Mutating a nanobody against the THUMP domain of a probable tRNA sulfurtransferase

The target is the THUMP domain of a probable tRNA sulfurtransferase from Streptococcus mutans serotype c.

Target sequence: VPVAESLKQIFGIQAFSPSYKVEKSVPALEKAVQAIMVELHHEGLTFKISSKRSDHQFELDSRELNQVLGSAVFAVLPDIKAQMNHPNVNLKVEIREEAAYLSYEN

Starting nanobody, numbered sequentially and not by an antibody scheme: EVQLVESGGGVVQPGRSLRLSCAASGFLFRYFEMHWVRQAPGKGLEWIGNIWSSGLANYNPSLKSLVTISRDDSTNTLYLQMNSLRAEDTAIYYCARLVIGFDDYYEDSYWGKGTLVTVSS

Modelled complex:
Amino acid sequence: VPVAESLKQIFGIQAFSPSYKVEKSVPALEKAVQAIMVELHHEGLTFKISSKRSDHQFELDSRELNQVLGSAVFAVLPDIKAQMNHPNVNLKVEIREEAAYLSYEN
Amino acid sequence: EVQLVESGGGVVQPGRSLRLSCAASGFLFRYFEMHWVRQAPGKGLEWIGNIWSSGLANYNPSLKSLVTISRDDSTNTLYLQMNSLRAEDTAIYYCARLVIGFDDYYEDSYWGKGTLVTVSS
């Protein structure tokens, strides 16, 4: 059982959002967003990638990362729709000094 | 500054092949999906295809048998191979880094100035 899932059961959903720790590299992030979006996808689902960096040494800025990761989702889900306002899934990506973290609310 | 510079256009005879190049700079090319688009005289833009960072390409079905898109990430270069050229393939060919699939506008699409291909006997 993932650690995030166990913590949700103890502290309740409103106080805790699951985070997926991912290697801080573009290829690893691409695979992670693809895996998450494939699992969540159903007809009509809309999504958005929202990136931010507390590590400003990362090789892509937040806008570039949004584009690159969004493109990766379309590569495996070519009929999915991106929606900047009120998406069904807002996949949040945070680049920190030690790793990257992905989260979403469904 | 993102820059895309196409080259390799010119006058070619029908039935011949031609390879276009696009030199990219100002961004980490290897991470971005790239596109080829053309515009024939007096016509609208026609999407030719894209190529993902992985190297997987997708094509406009009407052109699929005639074109191949490839990339060389070590030289930041995008390629378009065109075979069995016809007079109707006369167009300005653009390389582009596009944002596709958003409902809203997206201002981070970038286009080259294009290279002219004229197919004439």
């Amino acid at each position: 059982v993932p650690v995030a899932e166990s913590l949700k059961q103890i502290f309740g959903i409103q106080a805790f959002s699951p985070s997926y720790k991912v290697e801080k590299s573009v290829p690893a992030l691409e695979k992670a967003v693809q895996a998450i979006m494939v699992e969540l996808h159903h007809e009509g689902l809309t999504f958005k990638i929202s990136s931010k960096r507390s590590d400003h040494q990362f090789e892509l800025d937040s806008r570039e990362l949004n584009q690159v990761l969004g493109s990766a989702v379309f590569a495996v889900l070519p009929d999915i729709k991106a929606q900047m306002n009120h998406p069904n899934v807002n996949l949040k990506v945070e680049i920190r000094e030690e790793a990257a973290y992905l989260s979403y609310e469904n | 500054e993102v820059q895309l510079v196409e080259s390799g256009g010119g006058v070619v005879q029908p039935g011949r092949s031609l390879r276009l190049s696009c030199a990219a700079s100002g961004f980490l090319f290897r991470y971005f999906e790239m596109h080829w688009v053309r515009q024939a005289p007096g016509k609208g833009l026609e999407w030719i295809g894209n190529i993902w960072s992985s190297g997987l390409a997708n094509y406009n079905p009407s052109l699929k048998s005639l074109v191949t898109i490839s990339r060389d990430d070590s030289t930041n270069t995008l390629y378009l191979q065109m075979n069995s050229l016809r007079a109707e393939d006369t167009a300005i060919y653009y390389c582009a880094r596009l944002v596709i699939g958003f409902d809203d506008y997206y201002e981070d699409s970038y286009w080259g100035k294009g290279t002219l291909v004229t197919v004439s006997s």

Every structure and every effect on binding described here is a computational prediction, not a measurement.

The first variant makes the mutation L28I in CDR1 of the starting nanobody, where the leucine rests against target E59 and L60. It ranks higher and becomes the parent, the design on which further mutations are made. I28 keeps only the contact with E59, while binder I100, in CDR3, gains one with target F74. The benefit may come from a small shift in how the binder sits, since the local contacts do not explain it.

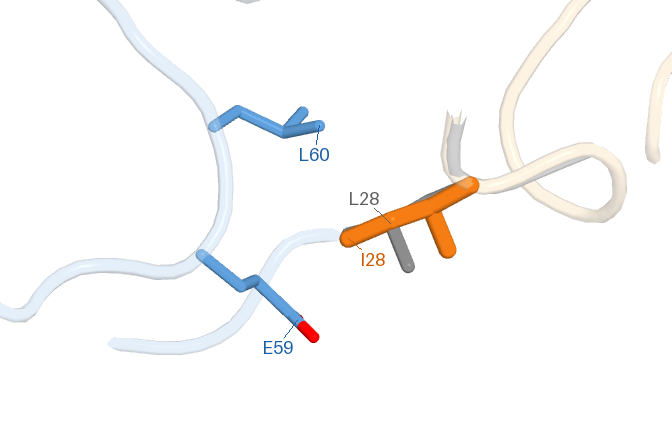
L28I beside target E59 and L60, with the old side chain in gray, the new one in orange and target residues in blue. These views use one predicted model apiece and draw its polar contacts as dashes; the text follows the consensus of the predictions, so the two can differ.

R30L replaces a CDR1 arginine that forms a salt bridge with target E59. The result is a large predicted loss, and the parent keeps R30. The variant cannot be placed reliably on the target, so there are no new contacts to read. Leucine cannot pair with a carboxylate, which suggests that positive charge is useful near this acidic loop.

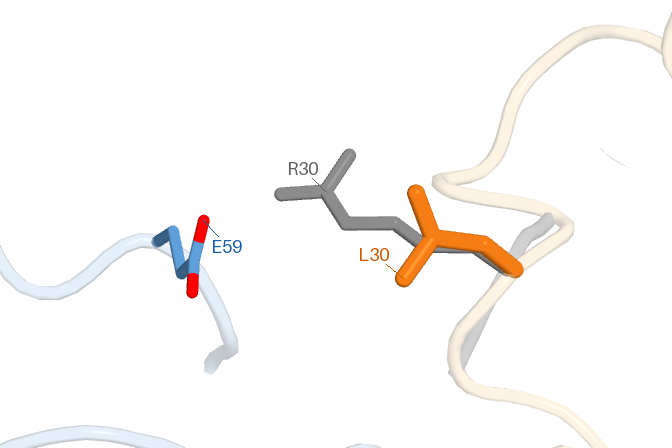
R30L shown with target E59.

Y31K + W52K exchanges two aromatic residues for lysines. Y31, in CDR1, lies against target V26, E59, L60 and V68 and hydrogen-bonds to E59, while W52, in CDR2, covers target S71, F74 and A75. The pair is predicted to destabilize the complex and is dropped. The binder docks differently, with K31 making a backbone hydrogen bond to target R96 and K52 grazing target S17 and Y104. Charged, flexible side chains probably suit the original nonpolar patches poorly, though the two effects cannot be separated.

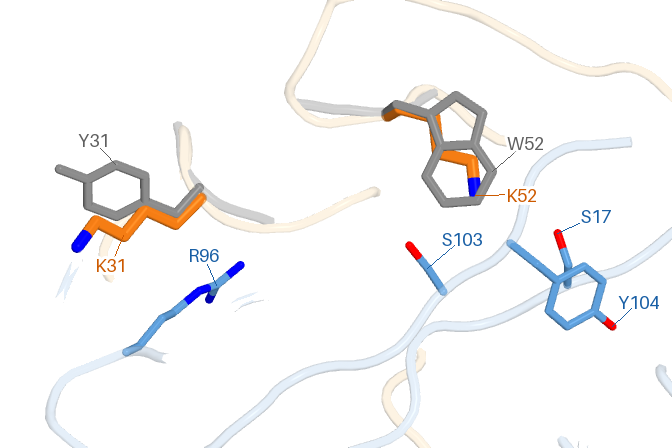
Y31K + W52K near target S17, R96, S103 and Y104, with the parent laid onto the variant's pose.

W52F changes only the tryptophan that lies on the target helix at S71, F74 and A75. This variant ranks far higher and is the new parent. F52 stays on F74 and A75 and gives up S71. A likely reading is that the smaller, wholly nonpolar ring fits this hydrophobic patch better than the bulky indole does. Touching more residues need not mean fitting better.

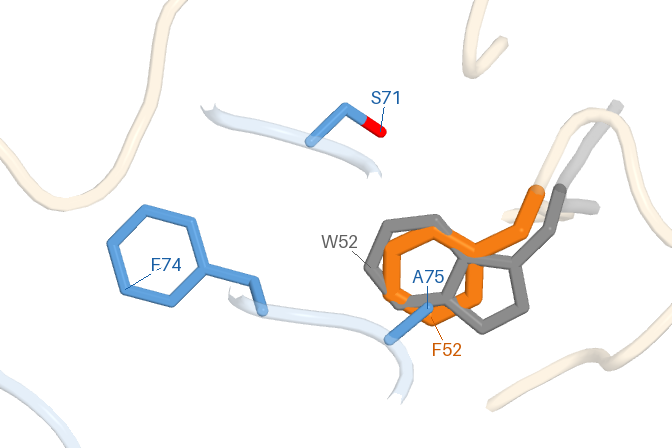
W52F shown with target S71, F74 and A75.

S53D + V99Y alters a CDR2 serine that just reaches target E30 and a CDR3 valine that leans on target Q67. A predicted loss follows, and neither mutation is kept. D53 puts a negative charge close to that of E30, while Y99 spreads over target N66 and Q67. Repulsion between the carboxylates is a plausible cause, but the larger residue at 99 may contribute too.

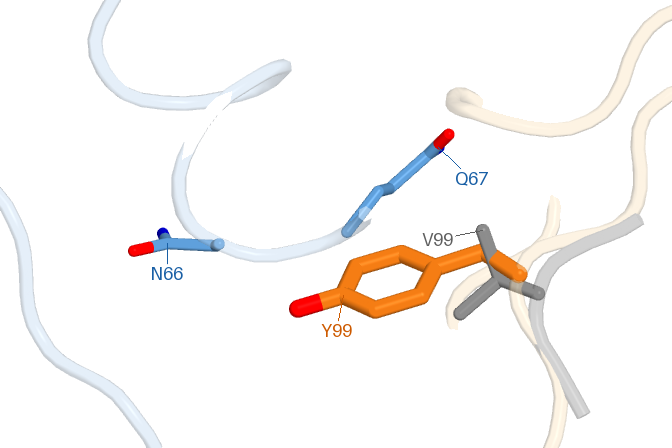
V99Y shown with target N66 and Q67.

In R97D + V99Y, both original CDR3 residues engage target Q67, the arginine through a hydrogen bond and the valine through packing. The variant ranks far lower, leaving the parent unchanged. No dependable binding pose emerges. Reversing the charge at 97, in the neighborhood of target E64, could be costly, but V99Y is again present and the blame cannot be divided.

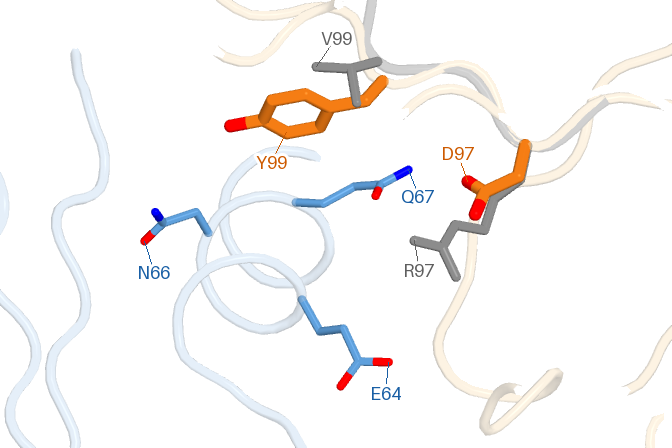
R97D + V99Y laid onto the parent's pose, with target E64, N66 and Q67.

R97Y changes that same arginine, the hydrogen-bond partner of target Q67, on its own. It is predicted to destabilize the complex greatly, so R97 stays. Y97 still hydrogen-bonds to Q67 and also presses against it, while binder F32 loses its contact with Q67. These changes hardly account for so large an effect. The ring may crowd F32, or the positive charge, which both aspartate and tyrosine lack, may matter.

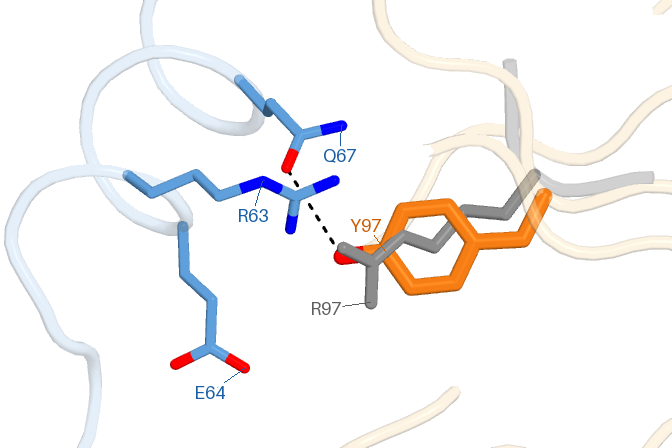
R97Y shown with target R63, E64 and Q67.

Y31N puts a small amide in place of the tyrosine that spans target V26, E59, L60 and V68 and hydrogen-bonds to E59. The predicted loss is large, and the mutation is discarded. The variant has no trustworthy placement on the target. Asparagine can form hydrogen bonds, but it is probably too short and polar to cover the valines and leucine as the ring does.

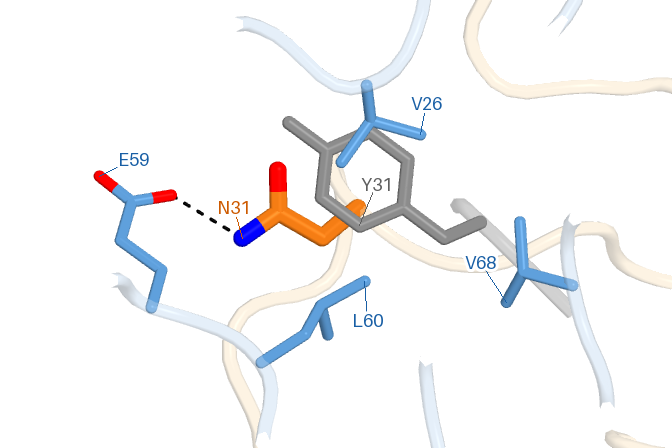
Y31N shown with target V26, E59, L60 and V68.

I100Q + F102Y changes two CDR3 residues. In the current parent, I100 only brushes target F74, and F102 sits on target A82 and M84. Together the mutations are predicted to stabilize the complex, and both are carried forward. Q100 now settles against F74, Y102 reaches target K48 and Q83 as well as A82 and M84, and binder Y105 gains a contact with M84. The loop appears to fit more closely, although this variant alone cannot show which mutation is responsible.

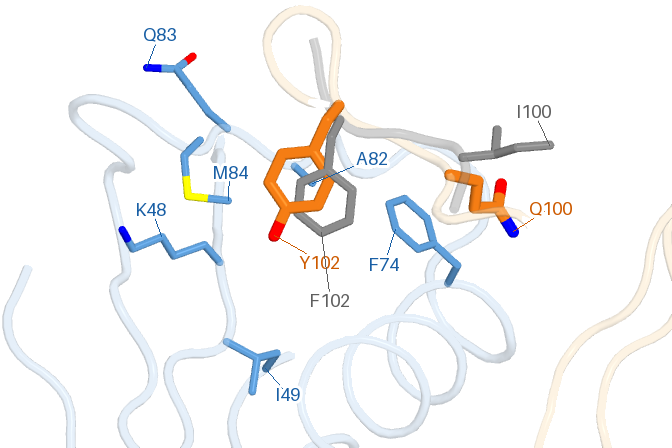
I100Q + F102Y shown with target K48, I49, F74, A82, Q83 and M84.

Y102F removes the hydroxyl from the ring that touches target K48, A82, Q83 and M84. The ranking is about the same, and the parent retains Y102. F102 loses K48 but holds the other contacts, so the hydroxyl seems dispensable. Because this variant is also the previous parent plus I100Q alone, it points to the glutamine as the main source of the preceding predicted gain.

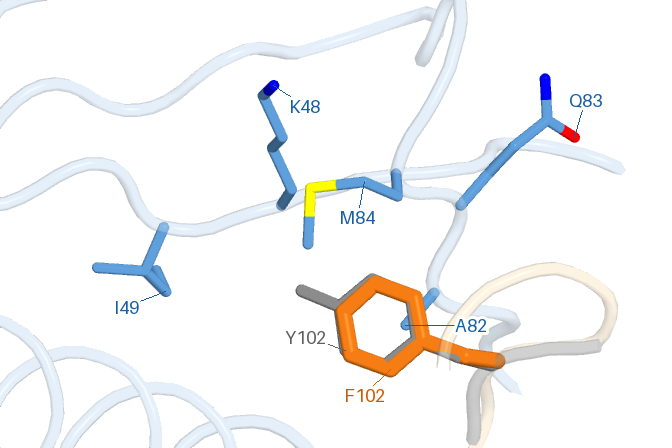
Y102F shown with target K48, I49, A82, Q83 and M84.

D108R reverses the charge of a CDR3 aspartate that lies against target R63 and forms a salt bridge with it. This variant ranks lower and is set aside. R108 makes no persistent contact with the target. The likely reason is that an attractive pair has become two positive charges, which tend to keep apart.

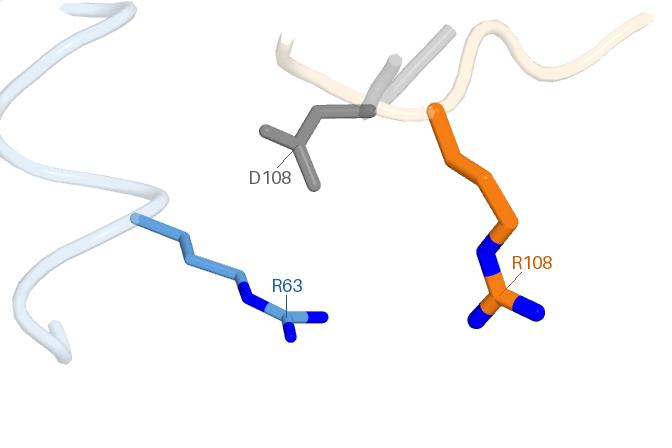
D108R shown with target R63.

Q100R replaces the glutamine resting on target F74. Predicted binding is essentially unchanged, and Q100 stays. R100 rests on F74 too. Both side chains are long and flexible and end in a flat polar group that can lie against a ring, so reach and shape may count for more than charge here.

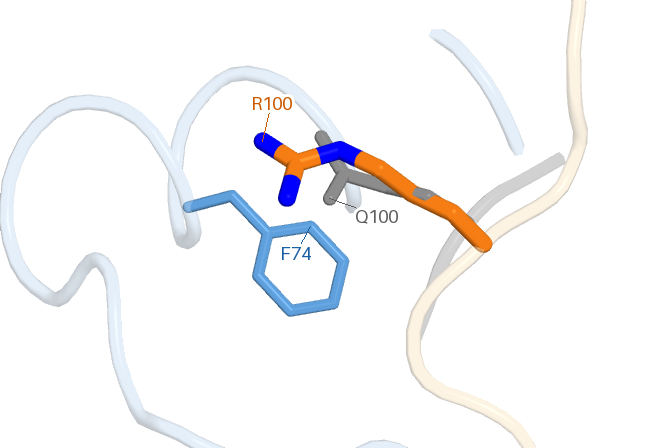
Q100R shown with target F74.

Y31D returns to the tyrosine that covers target V26, E59, L60 and V68. It brings a large predicted loss and is not kept. As with asparagine, the binder finds no reliable pose. Aspartate removes the ring and would bring negative charge near E59. Since neutral asparagine also fares badly, the missing ring is the simplest shared explanation.

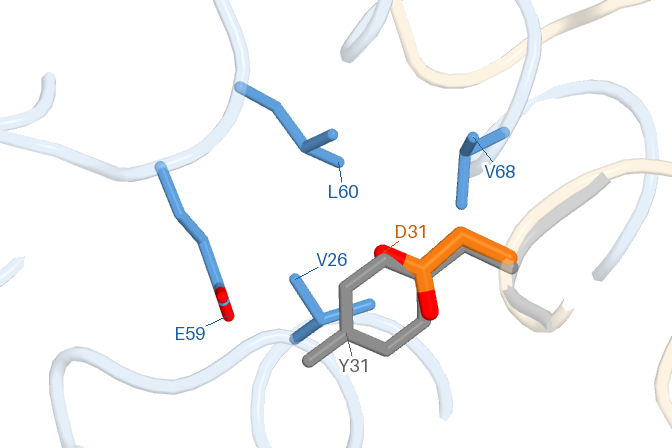
Y31D laid onto the parent's pose, with target V26, E59, L60 and V68.

D104W replaces a CDR3 aspartate that touches target M84, hydrogen-bonds to the backbone of M84 and N85, and makes a further hydrogen bond to N85. The variant ranks about level with the parent, which stays as it is. W104 has no lasting contact with the target. Binder G101 also loses its backbone hydrogen bond with target A82, and binder Y102 leaves target Q83. The contacts do not explain why this costs so little, though exposed hydrogen bonds often add little because water can replace them.

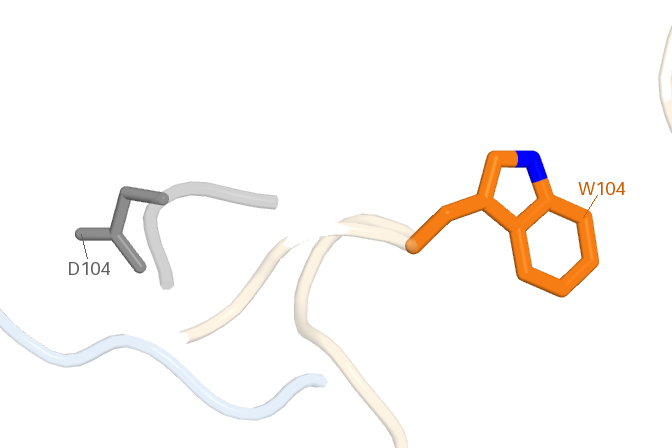
D104W with the parent laid onto the variant's pose and no target residue near enough to draw.

Q100I + Y105G alters the glutamine on target F74 and the tyrosine on target M84. The combination is predicted to destabilize the complex, and the parent stands. I100 only skims F74, G105 makes no steady contact, and binder L98 loses its backbone hydrogen bond to target Q67. In exchange, binder D103 gains a backbone hydrogen bond with target A82, and binder D104 meets target Q83. Weaker packing on F74 fits the earlier evidence for glutamine, but removing the ring at 105 and loosening the loop with glycine could also matter.

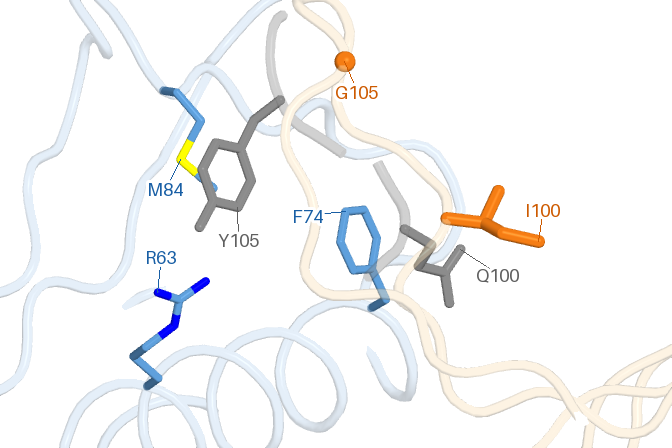
Q100I + Y105G shown with target R63, F74 and M84.

Q100F + G101I changes the glutamine on target F74 along with the glycine whose backbone hydrogen-bonds to that of target A82. It ranks far lower, and neither mutation is adopted. F100 and I101 make only glancing contact with F74 and A82, respectively, and binder D104 loses its hydrogen bonds to the backbone of target M84 and N85. D104W sheds similar bonds at no clear cost, so the likelier problem is that the bulky pair distorts the loop or holds it off the surface. Either mutation could be the cause.

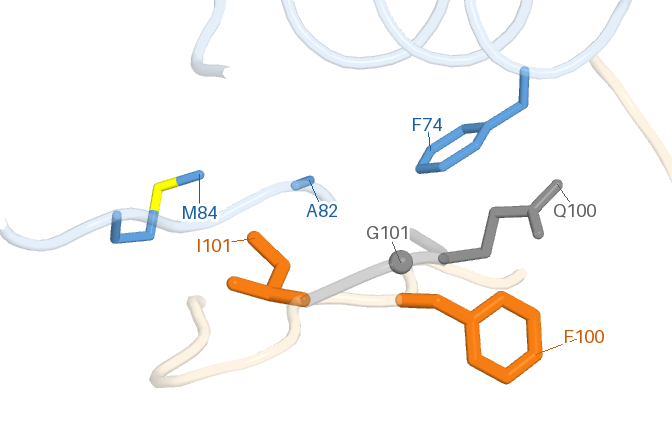
Q100F + G101I shown with target F74, A82 and M84.

F52L puts an aliphatic side chain in place of the ring on target F74 and A75. The outcome is a predicted loss, so F52 remains. L52 scarcely reaches A75, binder Y31 loses target V68, and binder Q100 loses target F74. Leucine seems too small or the wrong shape for this patch, and the changes elsewhere suggest that position 52 helps seat the other loops.

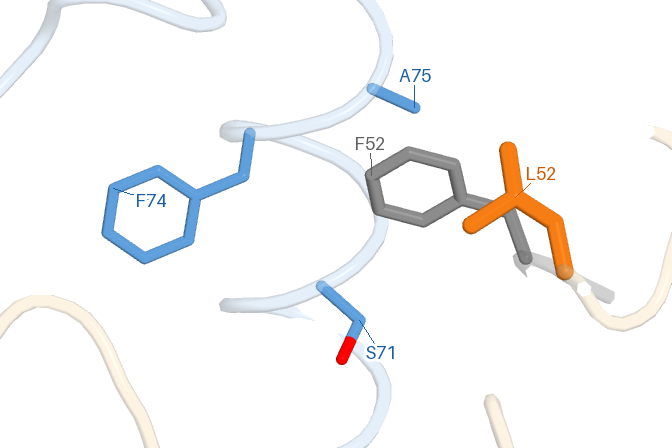
F52L shown with target S71, F74 and A75.

The best design overall carries L28I + W52F + I100Q + F102Y. It ranks far higher than the starting nanobody, and its interface is predicted with confidence.

Final sequence: EVQLVESGGGVVQPGRSLRLSCAASGFIFRYFEMHWVRQAPGKGLEWIGNIFSSGLANYNPSLKSLVTISRDDSTNTLYLQMNSLRAEDTAIYYCARLVQGYDDYYEDSYWGKGTLVTVSS

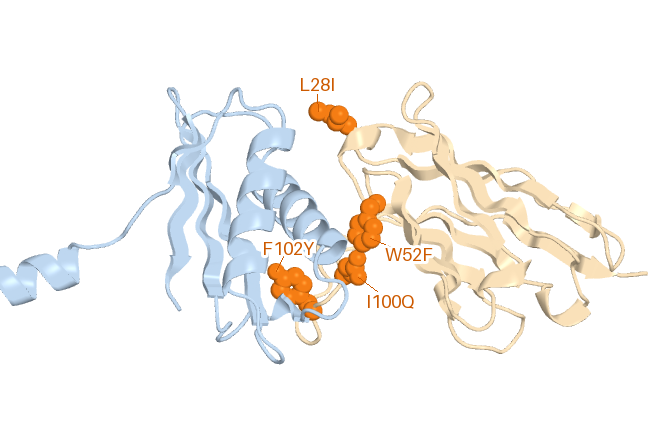
The whole final complex, with the target in pale blue, the binder in pale orange and the side chains that differ from the start as orange spheres.

The predictions favor a binder that sets well-sized aromatic rings on two largely nonpolar patches of this target. Binder Y31, alongside F32, covers the patch around target L60 and V68, and small polar or acidic replacements for Y31 bring large predicted losses. On target F74 and A75, phenylalanine at binder position 52 is preferred to both tryptophan and leucine. Position 100 does best with a long polar side chain, glutamine or arginine, that reaches target F74. Isoleucine is favored over leucine at 28, and either phenylalanine or tyrosine serves at 102, against target A82 and M84.

Around these patches, the predictions favor keeping binder R97 at target Q67 and binder D108 opposite target R63. They also favor R30 over leucine, although its initial salt bridge is not among the final design's contacts. Position 104 tolerates tryptophan despite the hydrogen bonds lost. The clearest things to avoid are removing the rings at 31 and 52, replacing the arginines at 30 and 97, and reversing the charge at 108. An acid at 53 near target E30, tyrosine at 99, bulky hydrophobic residues at 100 and 101, and glycine at 105 also look unfavorable, but that evidence comes only from paired mutations.